# Tuning an antibody against a Clostridiales DUF4911 protein

The target, a DUF4911 domain-containing protein from a Clostridiales bacterium: MRSLEVLRRRTQLGDTDCTLVYFITVDDIADAATELRFESYGVGITICERDETAVVRCVTQSSLSVFELVRKLHDHTVTPVTVADVVYDWLACCEAAS

The starting antibody Fv: VH: QVQLVQSGAEVKKPGSSVKVSCKASGGTISRMRISWVRQAPGQGLEWMGWIKPSLGKTNYAQKFQGRVIITADESSNTAYMELNSLKSEDTAVYYCAKFGLLEVIYNNFDGLYDNTIWGQGTMVTVSS VL: DIVLTQTPLSLPVSLGDQASISCRSSQSLLNSHGQTWLHWYLQKPGQSPKLLIYKVSNRASGVPDRFSGSGSGTDFTLKISRVEAEDLGVYFCSQNLYQLGYTFGAGTKLELK

Here is the predicted structure of the unmutated complex.
């Protein structure tokens, strides 16, 4: 699993000023049934001052979609403790068009 | 760690209504998608609907549309399922559940995967 | 509506046997993000269902590696390499693709011969 920082912002969490880092994870997937190799993208958030990180692995195979998701996480100041629920809702809500 | 605790067993007459509660702890219910699933004795699992309180959204299975009402109260951190016009075939165990089927790693808690949580179930018996 | 059809409905085994349970969906469970939202649960008598496998092949926390899932599109299989007494019960497949709601298969009862 590799990671790539995409965005960061400063915000107030409780009574402290914190830096939130929003990043993408990349996993190399080998599908034994199809013998294909591909990249799967996840998202992550770190609160630097707290050494607190959450990663949601393997969210999409679309690099375009994962960058859009990370921007949404950043713009709404999503935190490590809530990111999994936000990603779940994003997947459940936005995928009906396929 | 999220836990879902349901209200106690109920005995109801046909034609009445039942309202089952599901109290969350270890997390904020408004951010959860809470489903209700029932199981008649000796039968399979039947999804009834879900609520996402922060979005004010519900989705009901077609079989229960018009009879089920799923609500949430953020102040008590509790979801509710109300089933109206009860019949004997509504006798079942009713579960609330949060389905979390993502691969999550939280480095302050090594190996945090699989956040699917079921309530303990509430037996509702409908008899004349 | 997505229908999940499980076979067999009853699977008598001896301890140590390999067991195989099939789930067929009325439509593809593959989303636009390359994920297939097909899951497996075990329910023992008097208990809530317990997640075994999520998204086809991923074992839930604490699930032994004798459980494996496979499949794609509409056809899925749960395998138990060596059945133990604690594995007896009813197995359900489930789907929750997008906003379609949740569907469960009718269940497969794994029981001793």
């Amino acid at each position: 699993m590799r990671s790539l920082e995409v965005l960061r912002r400063r915000t107030q969490l409780g009574d402290t000023d914190c830096t939130l880092v929003y990043f993408i994870t990349v996993d190399d997937i080998a599908d034994a049934a199809t013998e294909l190799r591909f990249e799967s993208y996840g998202v992550g958030i770190t609160i630097c001052e707290r050494d607190e990180t959450a990663v949601v692995r393997c969210v999409t195979q679309s690099s375009l979609s994962v960058f859009e998701l990370v921007r949404k996480l950043h713009d709404h100041t999503v935190t490590p403790v809530t990111v999994a629920d936000v990603v779940y809702d994003w997947l459940a809500c936005c995928e009906a068009a396929s | 760690q999220v836990q879902l605790v349901q209200s106690g067993a109920e005995v109801k007459k046909p034609g009445s209504s039942v309202k089952v509660s599901c109290k969350a702890s270890g997390g904020t219910i408004s951010r959860m998608r809470i489903s209700w699933v029932r199981q008649a004795p000796g039968q399979g699992l039947e999804w009834m609907g879900w609520i996402k309180p922060s979005l004010g959204k519900t989705n009901y299975a077609q079989k229960f549309q018009g009879r089920v009402i799923i609500t949430a109260d953020e102040s008590s951190n509790t979801a509710y399922m109300e089933l109206n016009s009860l019949k004997s075939e509504d006798t079942a165990v009713y579960y609330c559940a949060k389905f979390g089927l993502l691969e999550v790693i939280y480095n302050n808690f090594d190996g945090l995967y699989d956040n699917t949580i079921w309530g303990q179930g509430t037996m509702v018996t409908v008899s004349s | 509506d997505i229908v999940l059809t499980q076979t067999p409905l009853s699977l008598p085994v001896s301890l140590g046997d390999q067991a195989s349970i099939s789930c067929r969906s009325s439509q593809s469970l593959l989303n636009s993000h390359g994920q297939t939202w097909l899951h497996w649960y075990l329910q023992k008598p008097g208990q809530s269902p317990k997640l075994l496998i999520y998204k086809v092949s991923n074992r839930a926390s604490g699930v032994p590696d004798r459980f494996s899932g496979s499949g794609s599109g509409t056809d899925f299989t749960l395998k138990i390499s060596r059945v133990e007494a604690e594995d007896l019960g009813v197995y359900f497949c489930s789907q929750n693709l997008y906003q379609l709601g949740y569907t469960f298969g009718a269940g497969t009862k794994l029981e001793l011969k």

The binding site combines a strand and loop, running from about Glu52 to Gln61, with a helical face from Pro80 to Glu95. The antibody's CDR-H3 loop pairs with the strand, heavy-chain basic residues meet Asp85 and Asp89, and the light chain covers the area around Thr60, Tyr88 and Leu91.

Antibody residues carry H: or L: for the heavy or light chain, each numbered sequentially, while target residues have no prefix. All structures here are computed, so every effect on binding is a prediction, not a measurement. Each design is compared with the parent, the best design so far.

## 1. What do methionine and leucine do in CDR-H3?

Changing H:phenylalanine 99 to methionine and H:glutamate 103 to leucine gives a large predicted loss of affinity. In the parent, H:Phe99 only grazes Tyr88, whereas H:Glu103 holds Arg57 through both a salt bridge and backbone hydrogen bonding. The new design has no reliable pose. Losing the charge pair is a plausible cause, though the two changes cannot be separated.

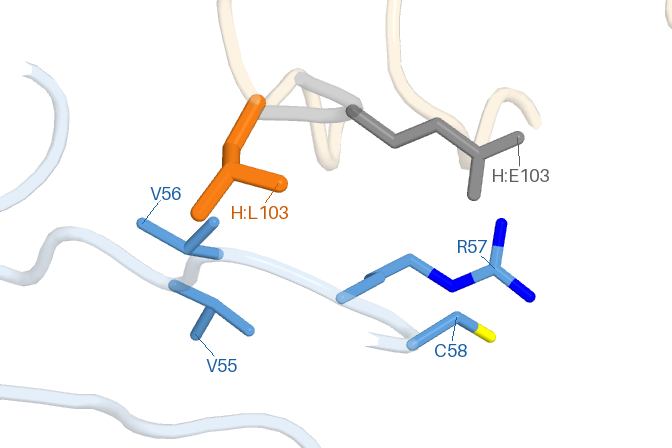
H:glutamate 103 to leucine, laid onto the parent's pose near Val56 and Arg57, with the old side chain gray, the new one orange and target residues blue. The close-ups each come from a single predicted structure, whose polar contacts are dashed; the description keeps to bonds found in a majority of the models.

## 2. How does leucine fare at L:33?

Changing L:histidine 33 to leucine is expected to reduce affinity. This CDR-L1 histidine hydrogen-bonds to Thr60, pairs its backbone with Gln61, and packs against Trp90 and Leu91. With leucine, the antibody shifts and the residue merely brushes Ile29 and Cys58. Leucine's side chain cannot hydrogen-bond, which suggests that a polar group helps seat this loop.

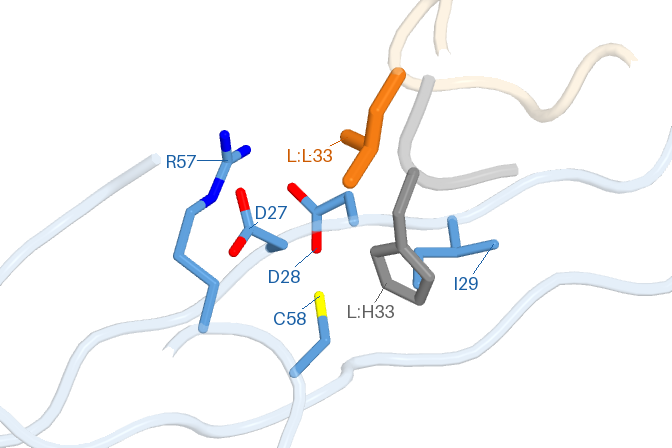
L:histidine 33 to leucine near Ile29 and Cys58, with the parent laid onto the new pose.

## 3. What happens with arginine at H:101?

A predicted loss follows from changing H:leucine 101 to arginine in CDR-H3. The leucine hardly reaches Tyr88, while arginine packs against Ala84 and Tyr88 and forms a salt bridge with Asp85. However, H:Leu102 loses its packing on Ala84 and Val87, and L:Asn96 loses its hydrogen bond to Tyr88. The long side chain seems to make its contacts at its neighbors' expense.

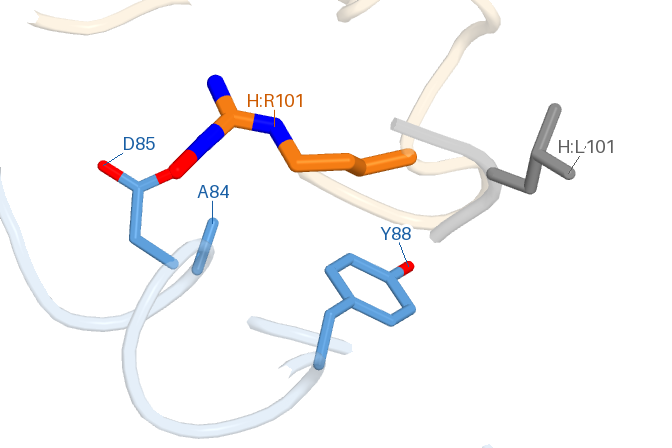
H:leucine 101 to arginine beside Ala84, Asp85 and Tyr88.

## 4. Does the charge at H:33 matter?

Changing H:arginine 33 to leucine lowers predicted affinity. The CDR-H1 arginine forms a salt bridge with Asp89. Leucine makes no lasting contact, and the antibody adopts a different pose, so that charge pair probably helps orient it on the helix.

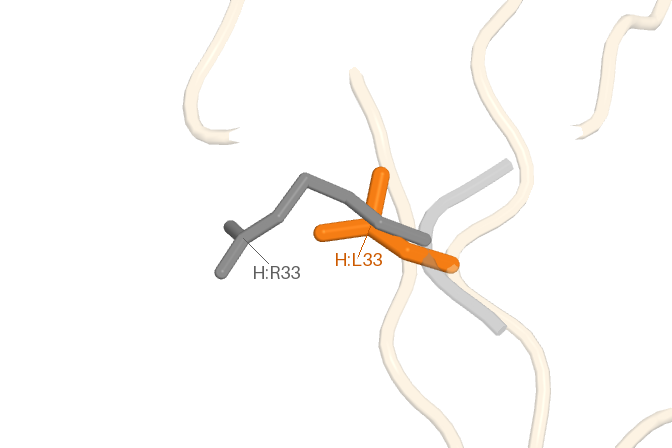
H:arginine 33 to leucine, with the parent laid onto the new pose and no target residue close enough to draw.

## 5. How does leucine compare with asparagine at H:107?

Changing H:asparagine 107 to leucine brings a large predicted gain, and this design becomes the parent. Both residues pack on Thr53 and pair with its backbone, although leucine gives up asparagine's additional hydrogen bond.

The surrounding CDR-H3 contacts also rearrange. H:Asn108 now hydrogen-bonds to Asp51, and H:Phe109 packs on Glu52 as H:Tyr106 lets go of it. The benefit may come from this reseating of the loop along the strand.

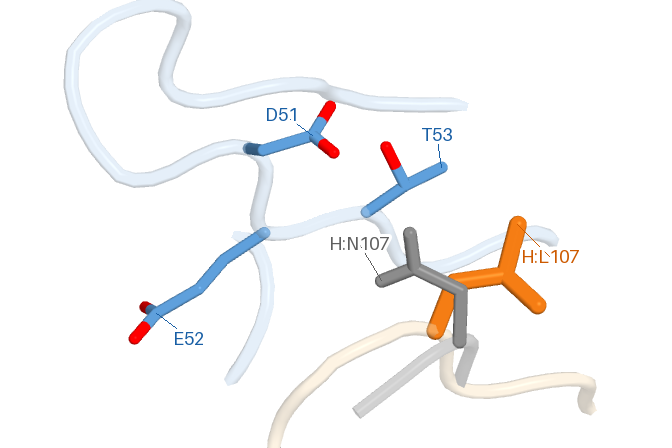
H:asparagine 107 to leucine beside Asp51, Glu52 and Thr53.

## 6. What do tryptophan at H:57 and methionine at L:35 do?

Together, H:lysine 57 to tryptophan and L:glutamine 35 to methionine leave predicted affinity about the same, so neither is kept. Position H:57, in CDR-H2, has no steady hold on the target with either residue. In CDR-L1, methionine trades glutamine's hydrogen bonds to the Cys58 and Val59 backbone for packing on Val59, perhaps an even exchange.

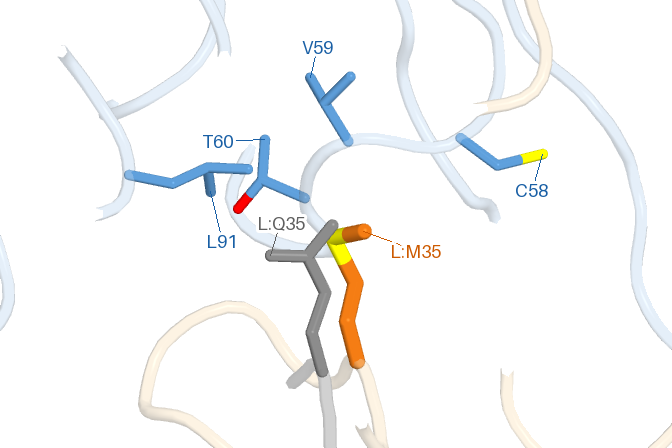
L:glutamine 35 to methionine near Cys58, Val59 and Thr60.

## 7. What about isoleucine at H:31?

Changing H:arginine 31 to isoleucine is expected to make little difference, and the parent stays. This CDR-H1 arginine only skims Val81, Thr82 and Asp85. Isoleucine packs on Thr82, and H:Lys98 gains a salt bridge with Asp85. The position appears peripheral enough to accept either chemistry.

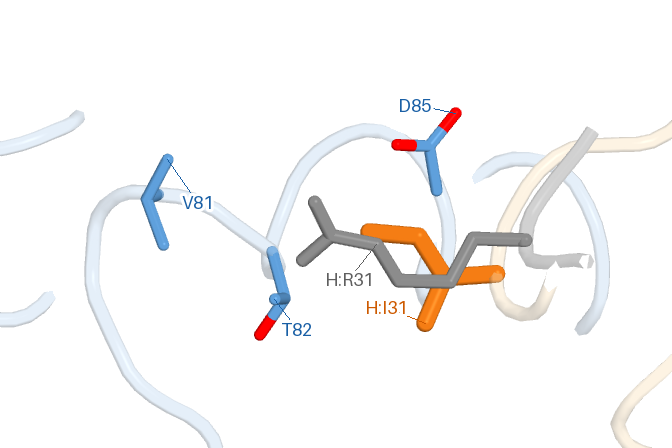
H:arginine 31 to isoleucine near Val81, Thr82 and Asp85.

## 8. How do tyrosine and isoleucine fare in the light chain?

Changing L:glutamine 35 to tyrosine and L:tyrosine 98 to isoleucine is expected to reduce affinity. The new tyrosine keeps the hydrogen bond to Cys58, loses the one to Val59, adds one to Ser40 and packs along Cys58 to Thr60. In CDR-L3, isoleucine packs on Ala92, which the old tyrosine only grazed, while L:Gln99 loses its own packing there. The contacts neither clearly explain the loss nor single out one change.

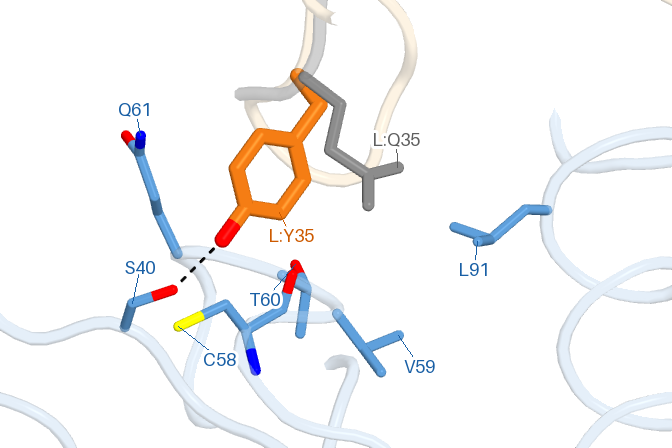
L:glutamine 35 to tyrosine near Ser40, Cys58, Val59 and Thr60.

## 9. What if the charge at H:103 is reversed?

Predicted affinity falls sharply on changing H:glutamate 103 to arginine. The salt bridge with Arg57 is no longer possible, and no dependable pose emerges. Two positive side chains would face each other in the parent's arrangement, making repulsion a likely contributor.

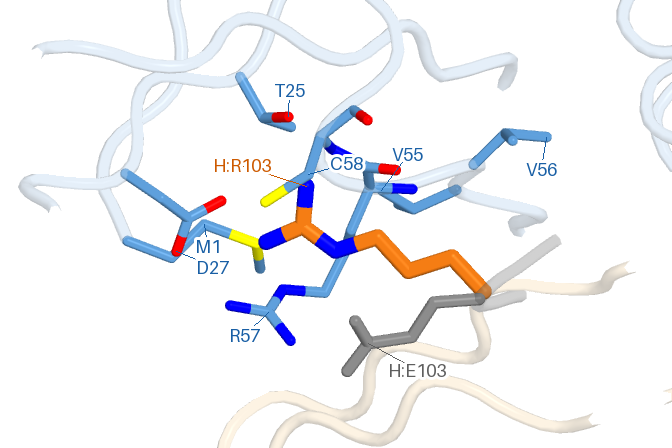
H:glutamate 103 to arginine, laid onto the parent's pose near Asp27, Val56 and Arg57.

## 10. What does arginine do at H:55?

Changing H:leucine 55 to arginine is expected to enhance affinity, making this the new parent. Neither residue at this CDR-H2 position touches the target consistently, so direct contacts do not explain the gain. Elsewhere, H:Lys52 gains a salt bridge with Asp85 and H:Arg31 packs on Val81. Extra positive charge may suit the acidic helix face.

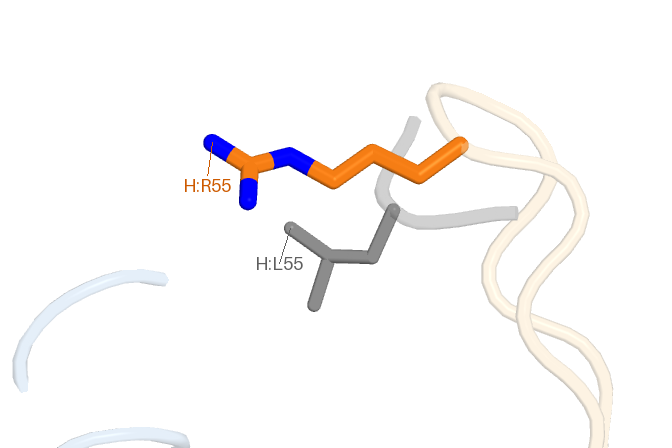
H:leucine 55 to arginine, with the parent laid onto the new pose and no target residue close enough to draw.

## 11. Can glutamine stand in for glutamate at H:103?

Changing H:glutamate 103 to glutamine produces a large predicted loss. Glutamine has nearly the same shape and can still hydrogen-bond, but it cannot form the salt bridge with Arg57, and the model finds no reliable pose. Alongside the leucine and arginine designs, this points to the negative charge itself as the requirement.

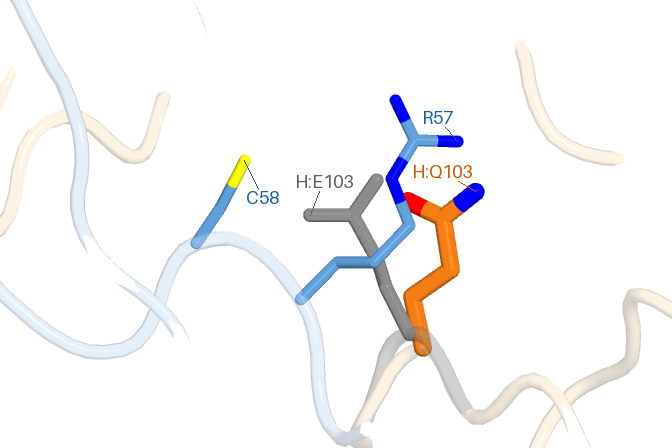
H:glutamate 103 to glutamine beside Arg57 and Cys58.

## 12. What do glutamine at L:33 and leucine at L:99 do?

Changing L:histidine 33 to glutamine and L:glutamine 99 to leucine yields a predicted gain, and both pass into the parent. Unlike the leucine in design 2, L:Gln33 preserves the hydrogen bonds to Thr60 and Gln61, while exchanging packing on Trp90 for Cys94. In CDR-L3, L:Leu99 keeps the contacts with Tyr88 and Ala92 and adds Leu91, a plausible match of nonpolar surfaces. Neither change is tested alone, so the credit belongs to the pair.

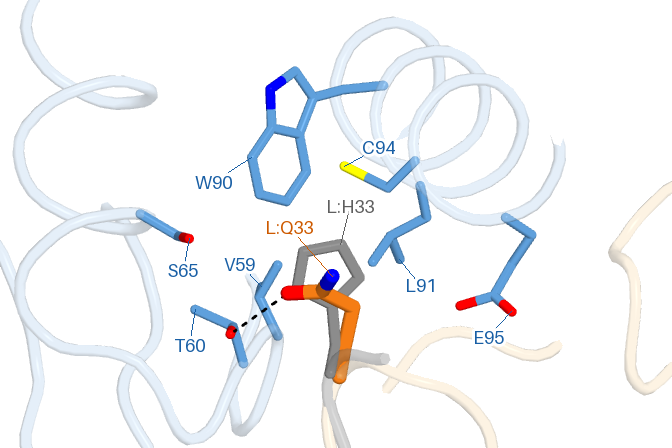
L:histidine 33 to glutamine near Thr60, Trp90, Leu91 and Cys94.

## 13. What does methionine at L:35 do on its own?

Predicted affinity barely moves on changing L:glutamine 35 to methionine, so the glutamine stays. Packing on Cys58 and Val59 replaces hydrogen bonds to their backbone and a contact with Leu91, while L:Trp37 loses its packing on Tyr88. As in design 6, a flexible nonpolar side chain seems an adequate substitute.

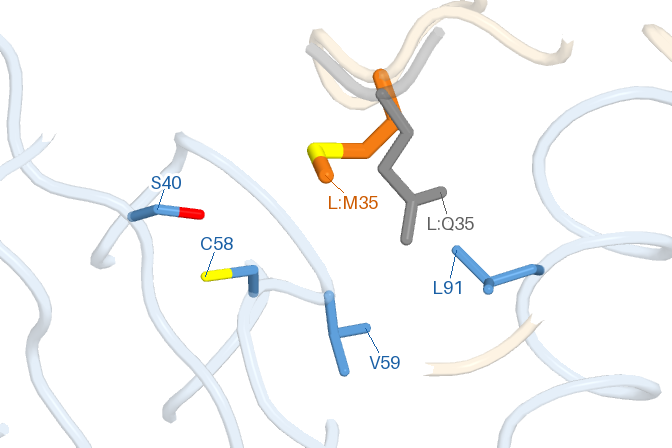
L:glutamine 35 to methionine near Cys58, Val59 and Leu91.

## 14. What happens when H:52 is shortened?

Changing H:lysine 52 to alanine is expected to reduce affinity. The CDR-H2 lysine forms salt bridges with both Asp85 and Asp89, whereas alanine makes no steady contact. H:Arg33 and H:Arg55 pick up contacts with Asp85, but apparently cannot replace a charge that serves both aspartates.

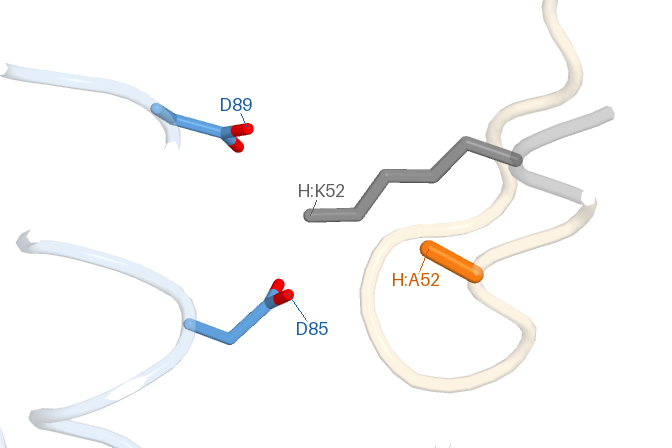
H:lysine 52 to alanine near Asp85 and Asp89.

## 15. How do arginines fare at H:109 and L:32?

Changing H:phenylalanine 109 to arginine and L:serine 32 to arginine results in a predicted loss. In CDR-H3, the phenylalanine spans strand and helix, packing on Glu52, Thr53, Ala54, Pro80 and Val81. Its replacement contacts only Glu52, albeit with a salt bridge. In CDR-L1, arginine gives up serine's side-chain hydrogen bond to Glu95 but reaches Cys94 and Ser98. The lost aromatic packing is a likely cause, though it is not isolated.

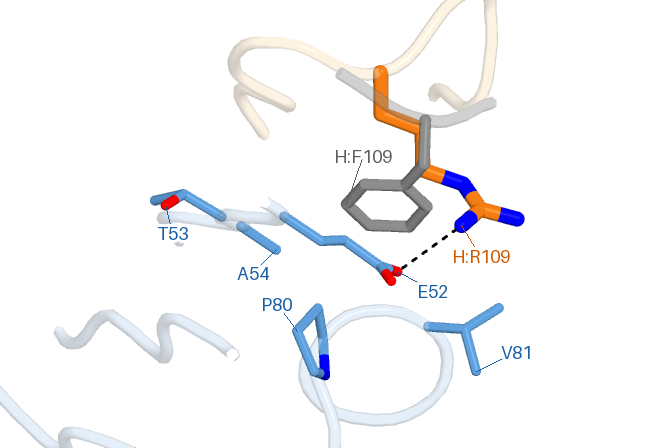
H:phenylalanine 109 to arginine near Glu52, Ala54, Pro80 and Val81.

## What does this target want from a binder?

The best design overall is design 12: VH: QVQLVQSGAEVKKPGSSVKVSCKASGGTISRMRISWVRQAPGQGLEWMGWIKPSRGKTNYAQKFQGRVIITADESSNTAYMELNSLKSEDTAVYYCAKFGLLEVIYLNFDGLYDNTIWGQGTMVTVSS VL: DIVLTQTPLSLPVSLGDQASISCRSSQSLLNSQGQTWLHWYLQKPGQSPKLLIYKVSNRASGVPDRFSGSGSGTDFTLKISRVEAEDLGVYFCSQNLYLLGYTFGAGTKLELK

It carries H:Arg55, H:Leu107, L:Gln33 and L:Leu99, and is expected to bind far more strongly than the starting antibody. Its modeled interface is confident and includes a salt bridge from H:Arg55 to Asp89.

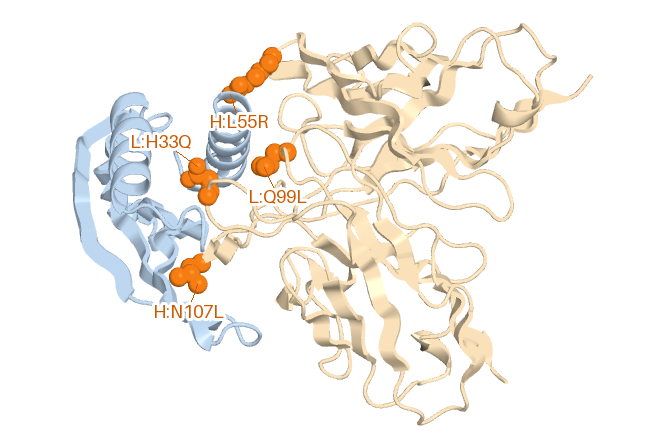
The final complex, with the target pale blue, the antibody pale orange and side chains that differ from the start as orange spheres.

Along the strand, the predictions favor backbone pairing with CDR-H3, glutamate at H:103 opposite Arg57, and leucine at H:107 against Thr53. They also appear to favor keeping the aromatic ring at H:109 between strand and helix.

On the helix, they favor positive side chains at H:33, H:52 and H:55 facing Asp85 and Asp89, with nonpolar packing from H:Leu102 and L:Leu99 around Tyr88. Beside Thr60, L:33 does best with a hydrogen-bonding side chain. Positions H:31 and L:35 are more forgiving, accepting isoleucine and methionine respectively.

The predictions argue against removing the established charge pairs, above all the one with Arg57, and against new salt bridges that displace existing packing, as arginine at H:101 does.